Changes to a minibinder against EutR

The target was the HTH-type DNA-binding transcriptional activator EutR from Gammaproteobacteria.

Target sequence: MLAMGTMLEEAQPMVSAESVSHQSYRRLLAQAREYVLENSAEPLTVLDLCQQLYVSRRTLQNAFHAILGIGPNAWLKRIRLNAVRRELISPWSERETVKEAAMQWGFWHLGQFATDYQQLFAEKPSMTLHHRLRQWV

Starting binder sequence: MSPESRARLERLAERFARARPDAPAVRGLRQAVEDGIPAHEYIELAGIDRSLFSSDPTLLDELDEIAREQ

A model of the two together, with the target as the first chain:
């Protein structure tokens, strides 16, 4: 809508209430991400996020849905799926099976884990591990 | 969104869909760009692995250009 011939200049803020909302929500999500990465050894909860970030559950839900289109619980699951993938591709990982990696990150229902993993990464977790093993000489 | 940006996003979306037809986890990326959220930021915040885009290494940068126009 606002493509203008002066797009080369520094943005002069002509912000709506929604634009300000989105900027605040993006900062909140960045803070949530930073907190989770700093505490990645533990399965954090939505309550943990609310307490650390000093926001209500409603505010957190609103921010996550507005920016990412998913809720904070689904987001935390995605973070754990990313952690499993890092284990599966790492040549330094001591986890030698998909089951071991998934259980390390709190996935006890392996069928559902595999479905969720494939939805996120467009690849089965066994295939991710297979690609790591191809590196062996 | 300008007609030029919309046409460009449509071409990029077709390129993305052809390259990654089985990656439903990134379907929110198009909507995020339409909302003016930088694609690189969306991927980082959403917890999406950047390796999903390695076959098209300029895609996220091109999407960022469109997002900046919003």
């Amino acid at each position: 809508m606002l493509a203008m011939g002066t797009m080369l200049e520094e943005a002069q803020p002509m912000v709506s209430a929604e634009s300000v909302s989105h900027q605040s929500y993006r900062r909140l999500l960045a803070q949530a991400r930073e907190y989770v990465l700093e505490n990645s050894a533990e399965p954090l909860t939505v309550l943990d996020l609310c307490q650390q970030l000093y926001v209500s559950r409603r505010t957190l839900q609103n921010a996550f849905h507005a920016i990412l289109g998913i809720g904070p619980n689904a987001w935390l699951k995605r973070i754990r799926l990313n952690a499993v993938r890092r284990e599966l591709i790492s040549p330094w990982s001591e986890r030698e099976t998909v089951k071991e990696a998934a259980m390390q990150w709190g996935f006890w229902h392996l069928g559902q884990f595999a479905t969720d993993y494939q939805q996120l990464f467009a690849e089965k977790p066994s295939m991710t591990l297979h690609h790591r093993l191809r590196q062996w000489v | 969104m300008s007609p030029e940006s919309r046409a460009r996003l449509e071409r990029l979306a077709e390129r993305f869909a052809r390259a990654r037809p089985d990656a439903p986890a990134v379907r929110g990326l198009r909507q995020a760009v339409e909302d003016g959220i930088p694609a690189h930021e969306y991927i980082e915040l959403a917890g999406i692995d950047r390796s999903l885009f390695s076959s098209d290494p300029t895609l996220l940068d091109e999407l960022d250009e469109i997002a900046r126009e919003q």

All structures, and all verdicts on whether a change helped or hurt binding, were computed rather than measured.

1. A25M/Y42I/S51A ranked worse than the starting design, which served as the first template. Binder Tyr42 had rested against target Leu68, while binder Ala25 and Ser51 had only grazed the target's Arg78 and Arg85. The shorter, branched isoleucine may have covered the leucine poorly, but the variant could not be placed reliably, leaving its new contacts unknown.

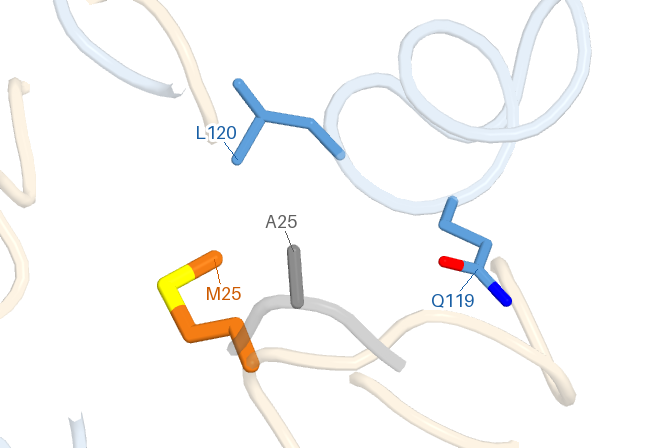
A25M overlaid on the template's pose near target Gln119 and Leu120, with the old side chain gray, the new one orange and target residues blue. The close-ups each come from a single predicted structure, whose polar contacts are dashed; some don't hold up in repeat predictions, and the text doesn't count them.

2. P38I/D49P had a negative predicted effect. In the template, binder Asp49 formed a salt bridge with target Arg85, and binder Pro38 brushed target Arg26. Proline at 49 removed the charge and restricted the loop backbone, either of which might explain why no dependable binding mode emerged.

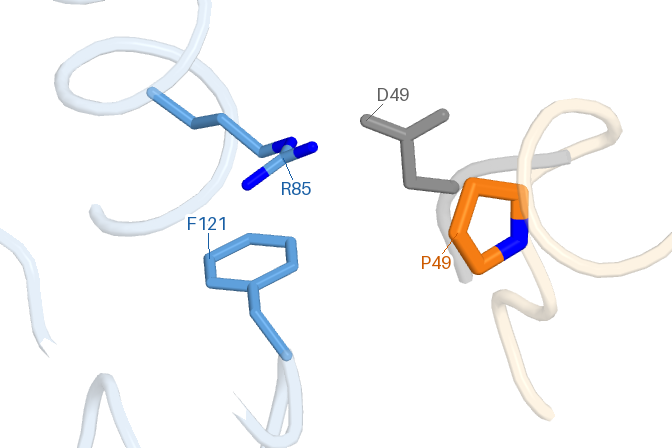
D49P overlaid on the template's pose, with target Arg85 and Phe121.

3. With A23L/E41D/L45M, the modelled interaction got weaker. Binder Glu41 had paired with target Arg26, and binder Leu45 had nestled against target Leu29 and Ala30 while its backbone hydrogen-bonded to target Trp75. Aspartate has less reach than glutamate and methionine is more flexible than leucine, so both sites may have loosened, although the variant's placement was too uncertain to tell.

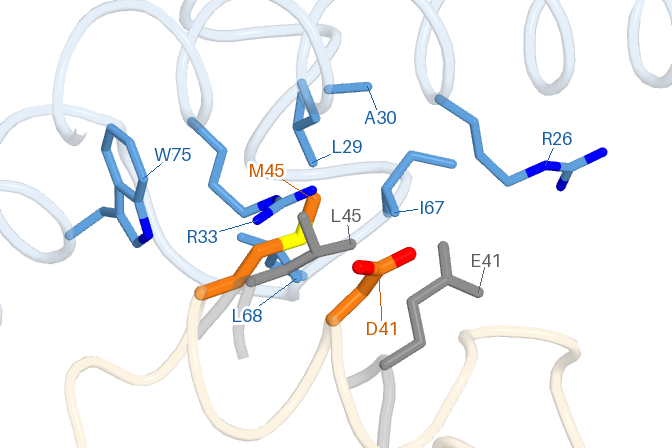
L45M and E41D among target residues including Arg26, Leu29, Ala30 and Trp75.

4. P38K/E44R was predicted to diminish binding. Binder Glu44 had held target Arg33 through a salt bridge, packing and a backbone hydrogen bond. Both changes put positive charge near target arginines, Arg26 and Arg33, making repulsion a plausible cause, though there was no trustworthy complex to inspect.

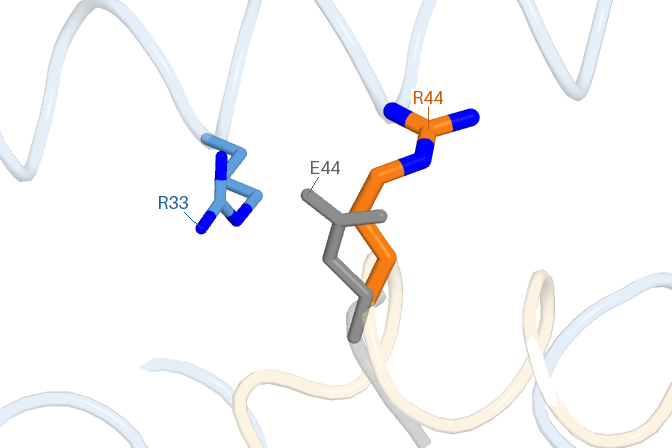
E44R beside target Arg33.

5. Y42L/A46N/E69W was inferior by the score. The binder lost the aromatic ring facing target Leu68 and gained bulk at position 46, whose backbone had bonded to target Arg78. Binder Glu69 had made no lasting contact. With the variant's docking unresolved, blame could not be assigned.

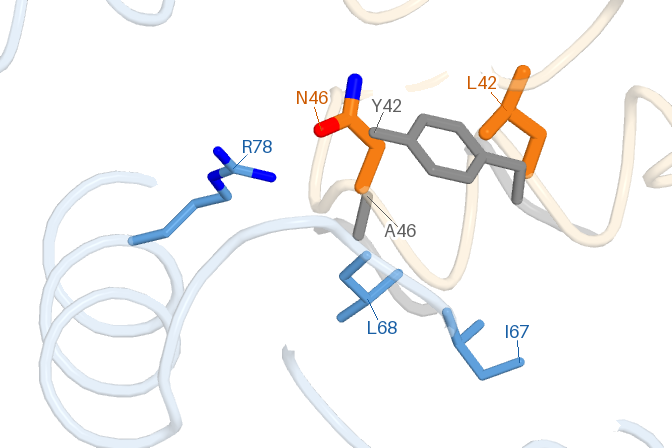
A46N and Y42L overlaid on the template's pose, with target Ile67, Leu68 and Arg78.

6. S2M/E41N/E69P ranked worse. Of the replaced binder residues, only Glu41 had steadily engaged the target, and neutral asparagine could not reproduce its salt bridge to target Arg26. Proline may also have frayed the binder's last helix. No clear bound arrangement was found.

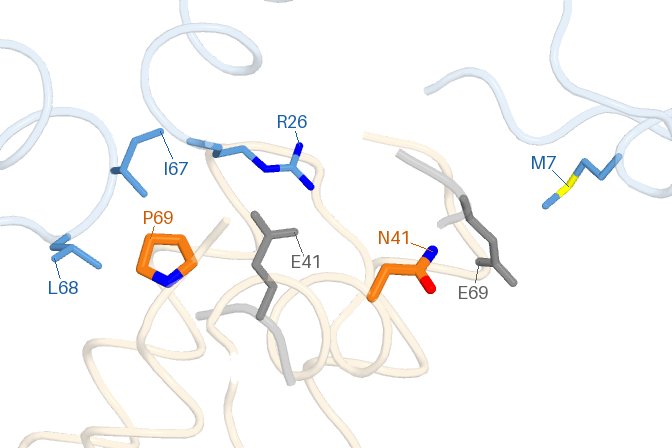
E41N and E69P overlaid on the template's pose, with target Met7, Arg26, Ile67 and Leu68.

7. For S5Q/D22E/G28I, the predicted effect was negative. Binder Asp22 had merely skimmed target Ala122, and binder Ser5 and Gly28 had no regular target partners. These sparse contacts did not explain the result, and the variant's position was uncertain.

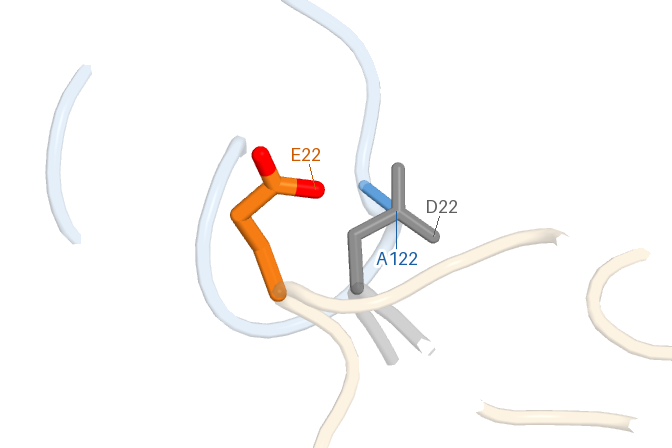
D22E near target Ala122.

8. P24S/S51E ranked far better and became the template. Binder Pro24 had leaned on target Gln119, whereas the new serine hydrogen-bonded to target Arg78. The binder shifted on the target, and the backbone of its Asp49 gained a hydrogen bond to target Asn82. Binder Glu51 made no persistent contact. Exchanging a rigid proline for a small polar residue probably allowed a better seating, although neither change was tested alone.

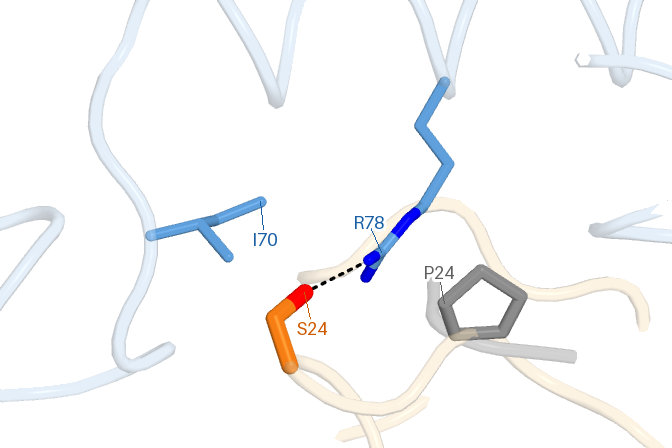
P24S with target Ile70 and Arg78, the old binder overlaid on the new pose.

9. Y42F/A46S/E51D was predicted to boost binding and was carried forward. Binder Phe42 still lay against target Leu68, giving up the tyrosine's hydrogen bond to that residue's backbone, which suggested that the ring mattered more than the hydroxyl. Binder Ser46 kept the backbone bond to target Arg78, binder Asp51 found no stable partner, and binder Asp49 lost its bond to target Asn82. The contacts offered no clear reason for the gain.

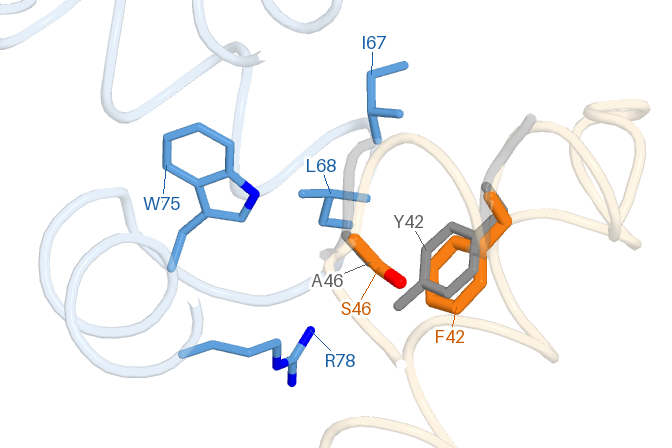
A46S and Y42F with target Ile67, Leu68, Trp75 and Arg78.

10. E41A/F42M/G47Y made the modelled interaction much weaker. The variant lacked both the acid that paired with target Arg26 and the ring on target Leu68. It also put a bulky residue in place of binder Gly47, whose backbone had bonded to target Asn82. Glycine permits turns that other residues resist, so the loop may have been strained, but no reliable complex was obtained.

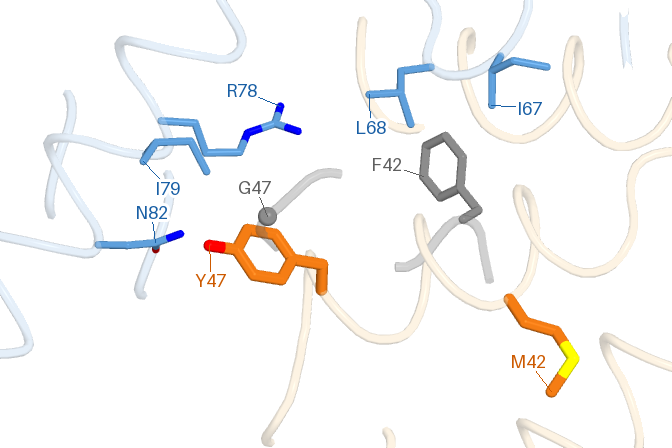
G47Y and F42M overlaid on the template's pose, with target Leu68, Arg78, Ile79 and Asn82.

11. V26T/H40R proved far inferior by the score. Neither binder position held a consistent target contact before or after, so the contacts left the drop unexplained. An indirect effect on the binder's helices, or extra positive charge near an arginine-rich surface, was possible.

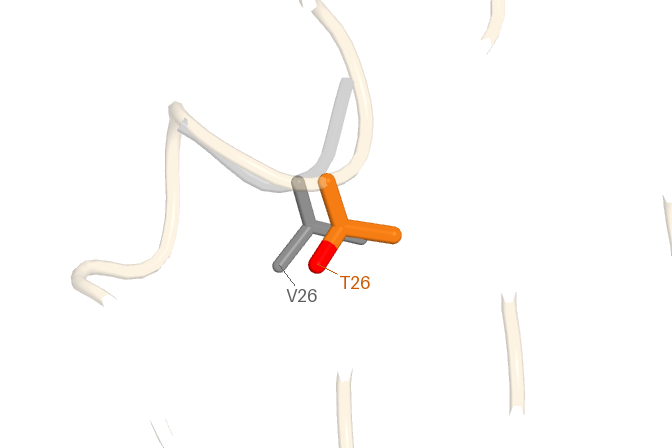
V26T, with no target residue close enough to be drawn.

12. The predicted effect of R20K/E41D/E44K was strongly negative. Binder Arg20 had lightly touched target Gln119, Leu120 and Phe121, and lysine preserved its charge. The likelier causes were the shortened acid facing target Arg26 and the reversed charge facing target Arg33, though the variant could not be docked convincingly.

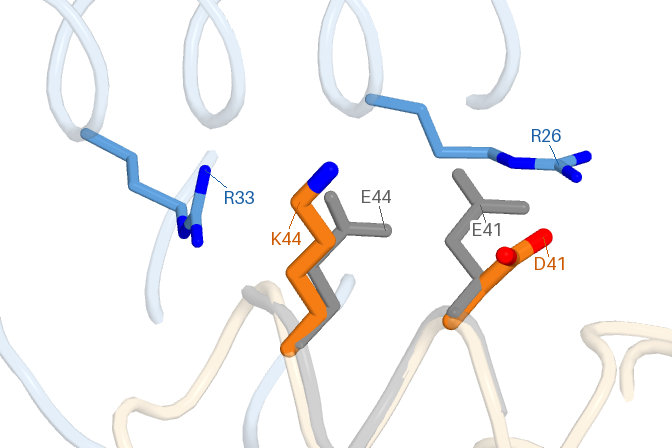
E44K and E41D overlaid on the template's pose, with target Arg26 and Arg33.

13. L12A/R20Q/V26T ranked better and took over as the template. Binder Gln20 only brushed target Leu120, and binder positions 12 and 26 still lacked regular target contacts. The gains appeared elsewhere: binder Pro21 settled against target Gln119 and Ala122, and binder Gln31 hydrogen-bonded to the backbone of target His65. Removing the long arginine may have let its loop approach more closely. V26T was tolerated here, casting suspicion on H40R in variant 11 without proving it responsible.

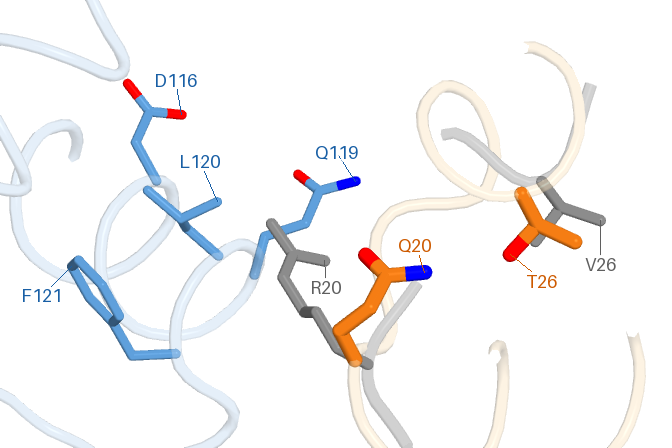
R20Q and V26T with target Asp116, Gln119, Leu120 and Phe121.

14. P38S/E44R/I48D was predicted to diminish binding sharply. Binder Arg44 retained the packing and backbone bond with target Arg33, but the salt bridge gave way to like charges at close range, a probable penalty. Binder position 48 traded nonpolar packing against target Arg78 for a hydrogen bond to target Asn82. Binder Gln31 lost its bonds to the backbone of target His65 and Ala66, and fresh packing against target Arg26 and Arg86 evidently did not compensate.

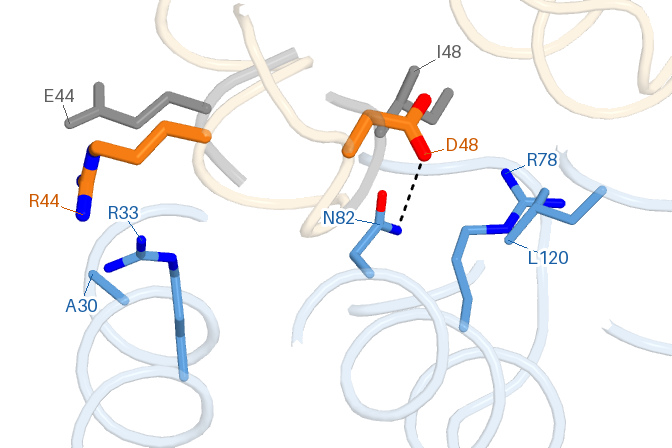
E44R and I48D with target Ala30, Arg33, Arg78, Asn82 and Leu120.

15. D22Q/A23Y/S46Q ranked far worse. In the template, binder Asp22 made a salt bridge with target Arg78 and a backbone-to-backbone bond with target Gln119; glutamine simply rested on target Leu120. Binder Tyr23 and Gln46 added packing and hydrogen bonds around target Arg78 and Asn82, but binder Pro21 lost its hold on target Gln119 and Ala122. The lost charge pair and loop contacts may have outweighed everything the larger side chains added.

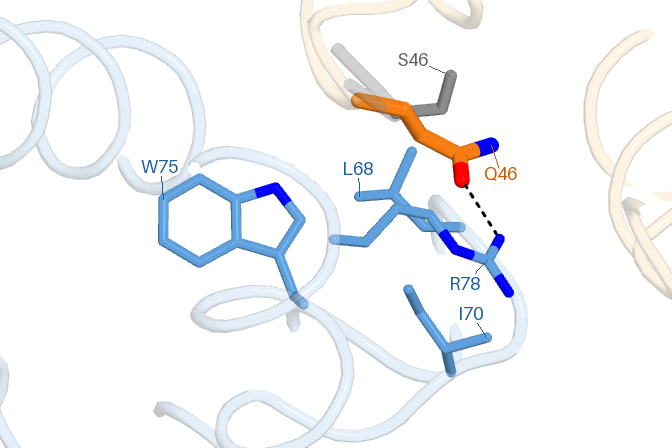
S46Q with target Leu68, Ile70, Trp75 and Arg78.

16. With S24G/P38H/E41D, the modelled interaction became far weaker. Binder Ser24 had been in marginal contact with target Ile70 and Arg78, as had binder Pro38 with target Arg26. Glycine may have destabilized the binder's second helix, and aspartate may have fallen short of target Arg26. Without a credible placement, both remained conjecture.

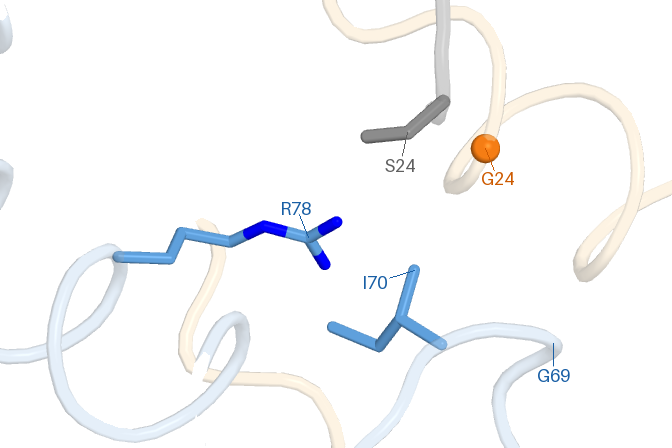
S24G near target Gly69, Ile70 and Arg78.

17. F42I/E44D/L52A had a large negative predicted effect. Binder Ile42 still met target Leu68, but binder Asp44 kept only the backbone bond to target Arg33, suggesting that negative charge was insufficient without glutamate's length. Trimming binder Leu52 also removed its packing with target Phe121. Closer contact between binder Gln20 and target Leu120 did not offset these losses.

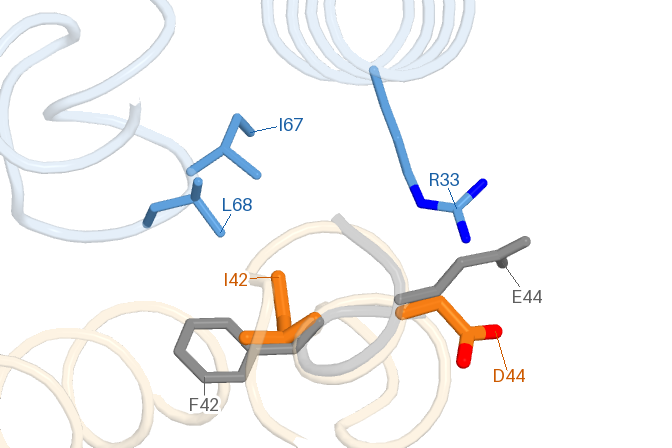
F42I and E44D with target Arg33, Ile67 and Leu68.

18. Q20F/D22M/S24W was greatly inferior by the score. Methionine could not replace the salt bridge from binder Asp22 to target Arg78, and tryptophan may have crowded the space beside target Ile70 and Arg78. The variant's bound geometry remained undetermined.

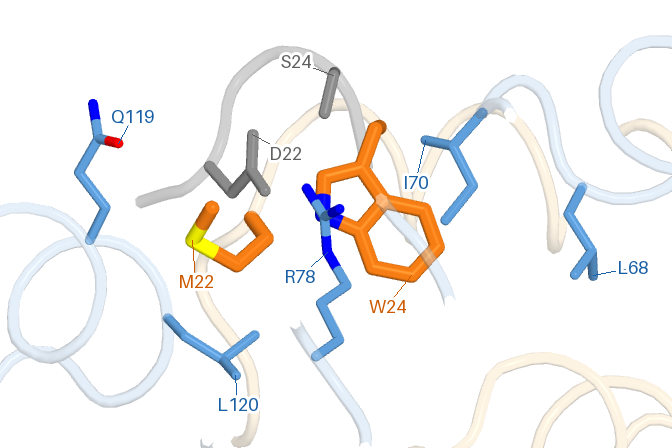
D22M and S24W with target Leu68, Ile70, Arg78, Gln119 and Leu120.

The best design was variant 13, which ranked far better than the start and had a confidently predicted interface. Relative to the start, it carried L12A/R20Q/P24S/V26T/Y42F/A46S/S51D.

Final binder sequence: MSPESRARLERAAERFARAQPDASATRGLRQAVEDGIPAHEFIELSGIDRDLFSSDPTLLDELDEIAREQ

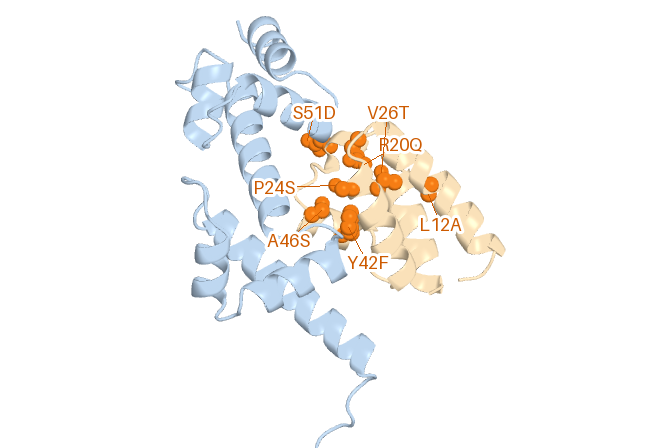
The whole final complex, with the target pale blue, the binder pale orange and side chains that differ from the start as orange spheres.

The predictions favored a binder that met the target's arginines with acids: binder Glu41 against target Arg26, binder Glu44 against target Arg33, and binder Asp22 against target Arg78. They also favored nonpolar packing alongside these pairs. The binder's Phe42 covered target Leu68, its Leu45 met target Leu29 and Ala30, and its Ile37 lay against target Arg26 and Ile67. The binder's Pro21, Ile48 and Leu52 extended that packing to the target's Gln119, Arg78 and Phe121, respectively.

Small residues were preferred at binder positions 24, 46 and 47, the latter two offering their backbones to target Arg78 and Asn82. Polar side chains completed the interface, with binder Gln31 bonding to the backbone of target His65 and Ala66, and binder Asp35 to target His22.

Because changes always came in groups, the preferences at single positions remained inferences. The predictions argued against shortening or removing the binder's glutamates at 41 and 44, adding positive charge near the target's arginines, giving up the aromatic ring at binder position 42, and putting bulky side chains at binder positions 22 to 24, 46 or 47.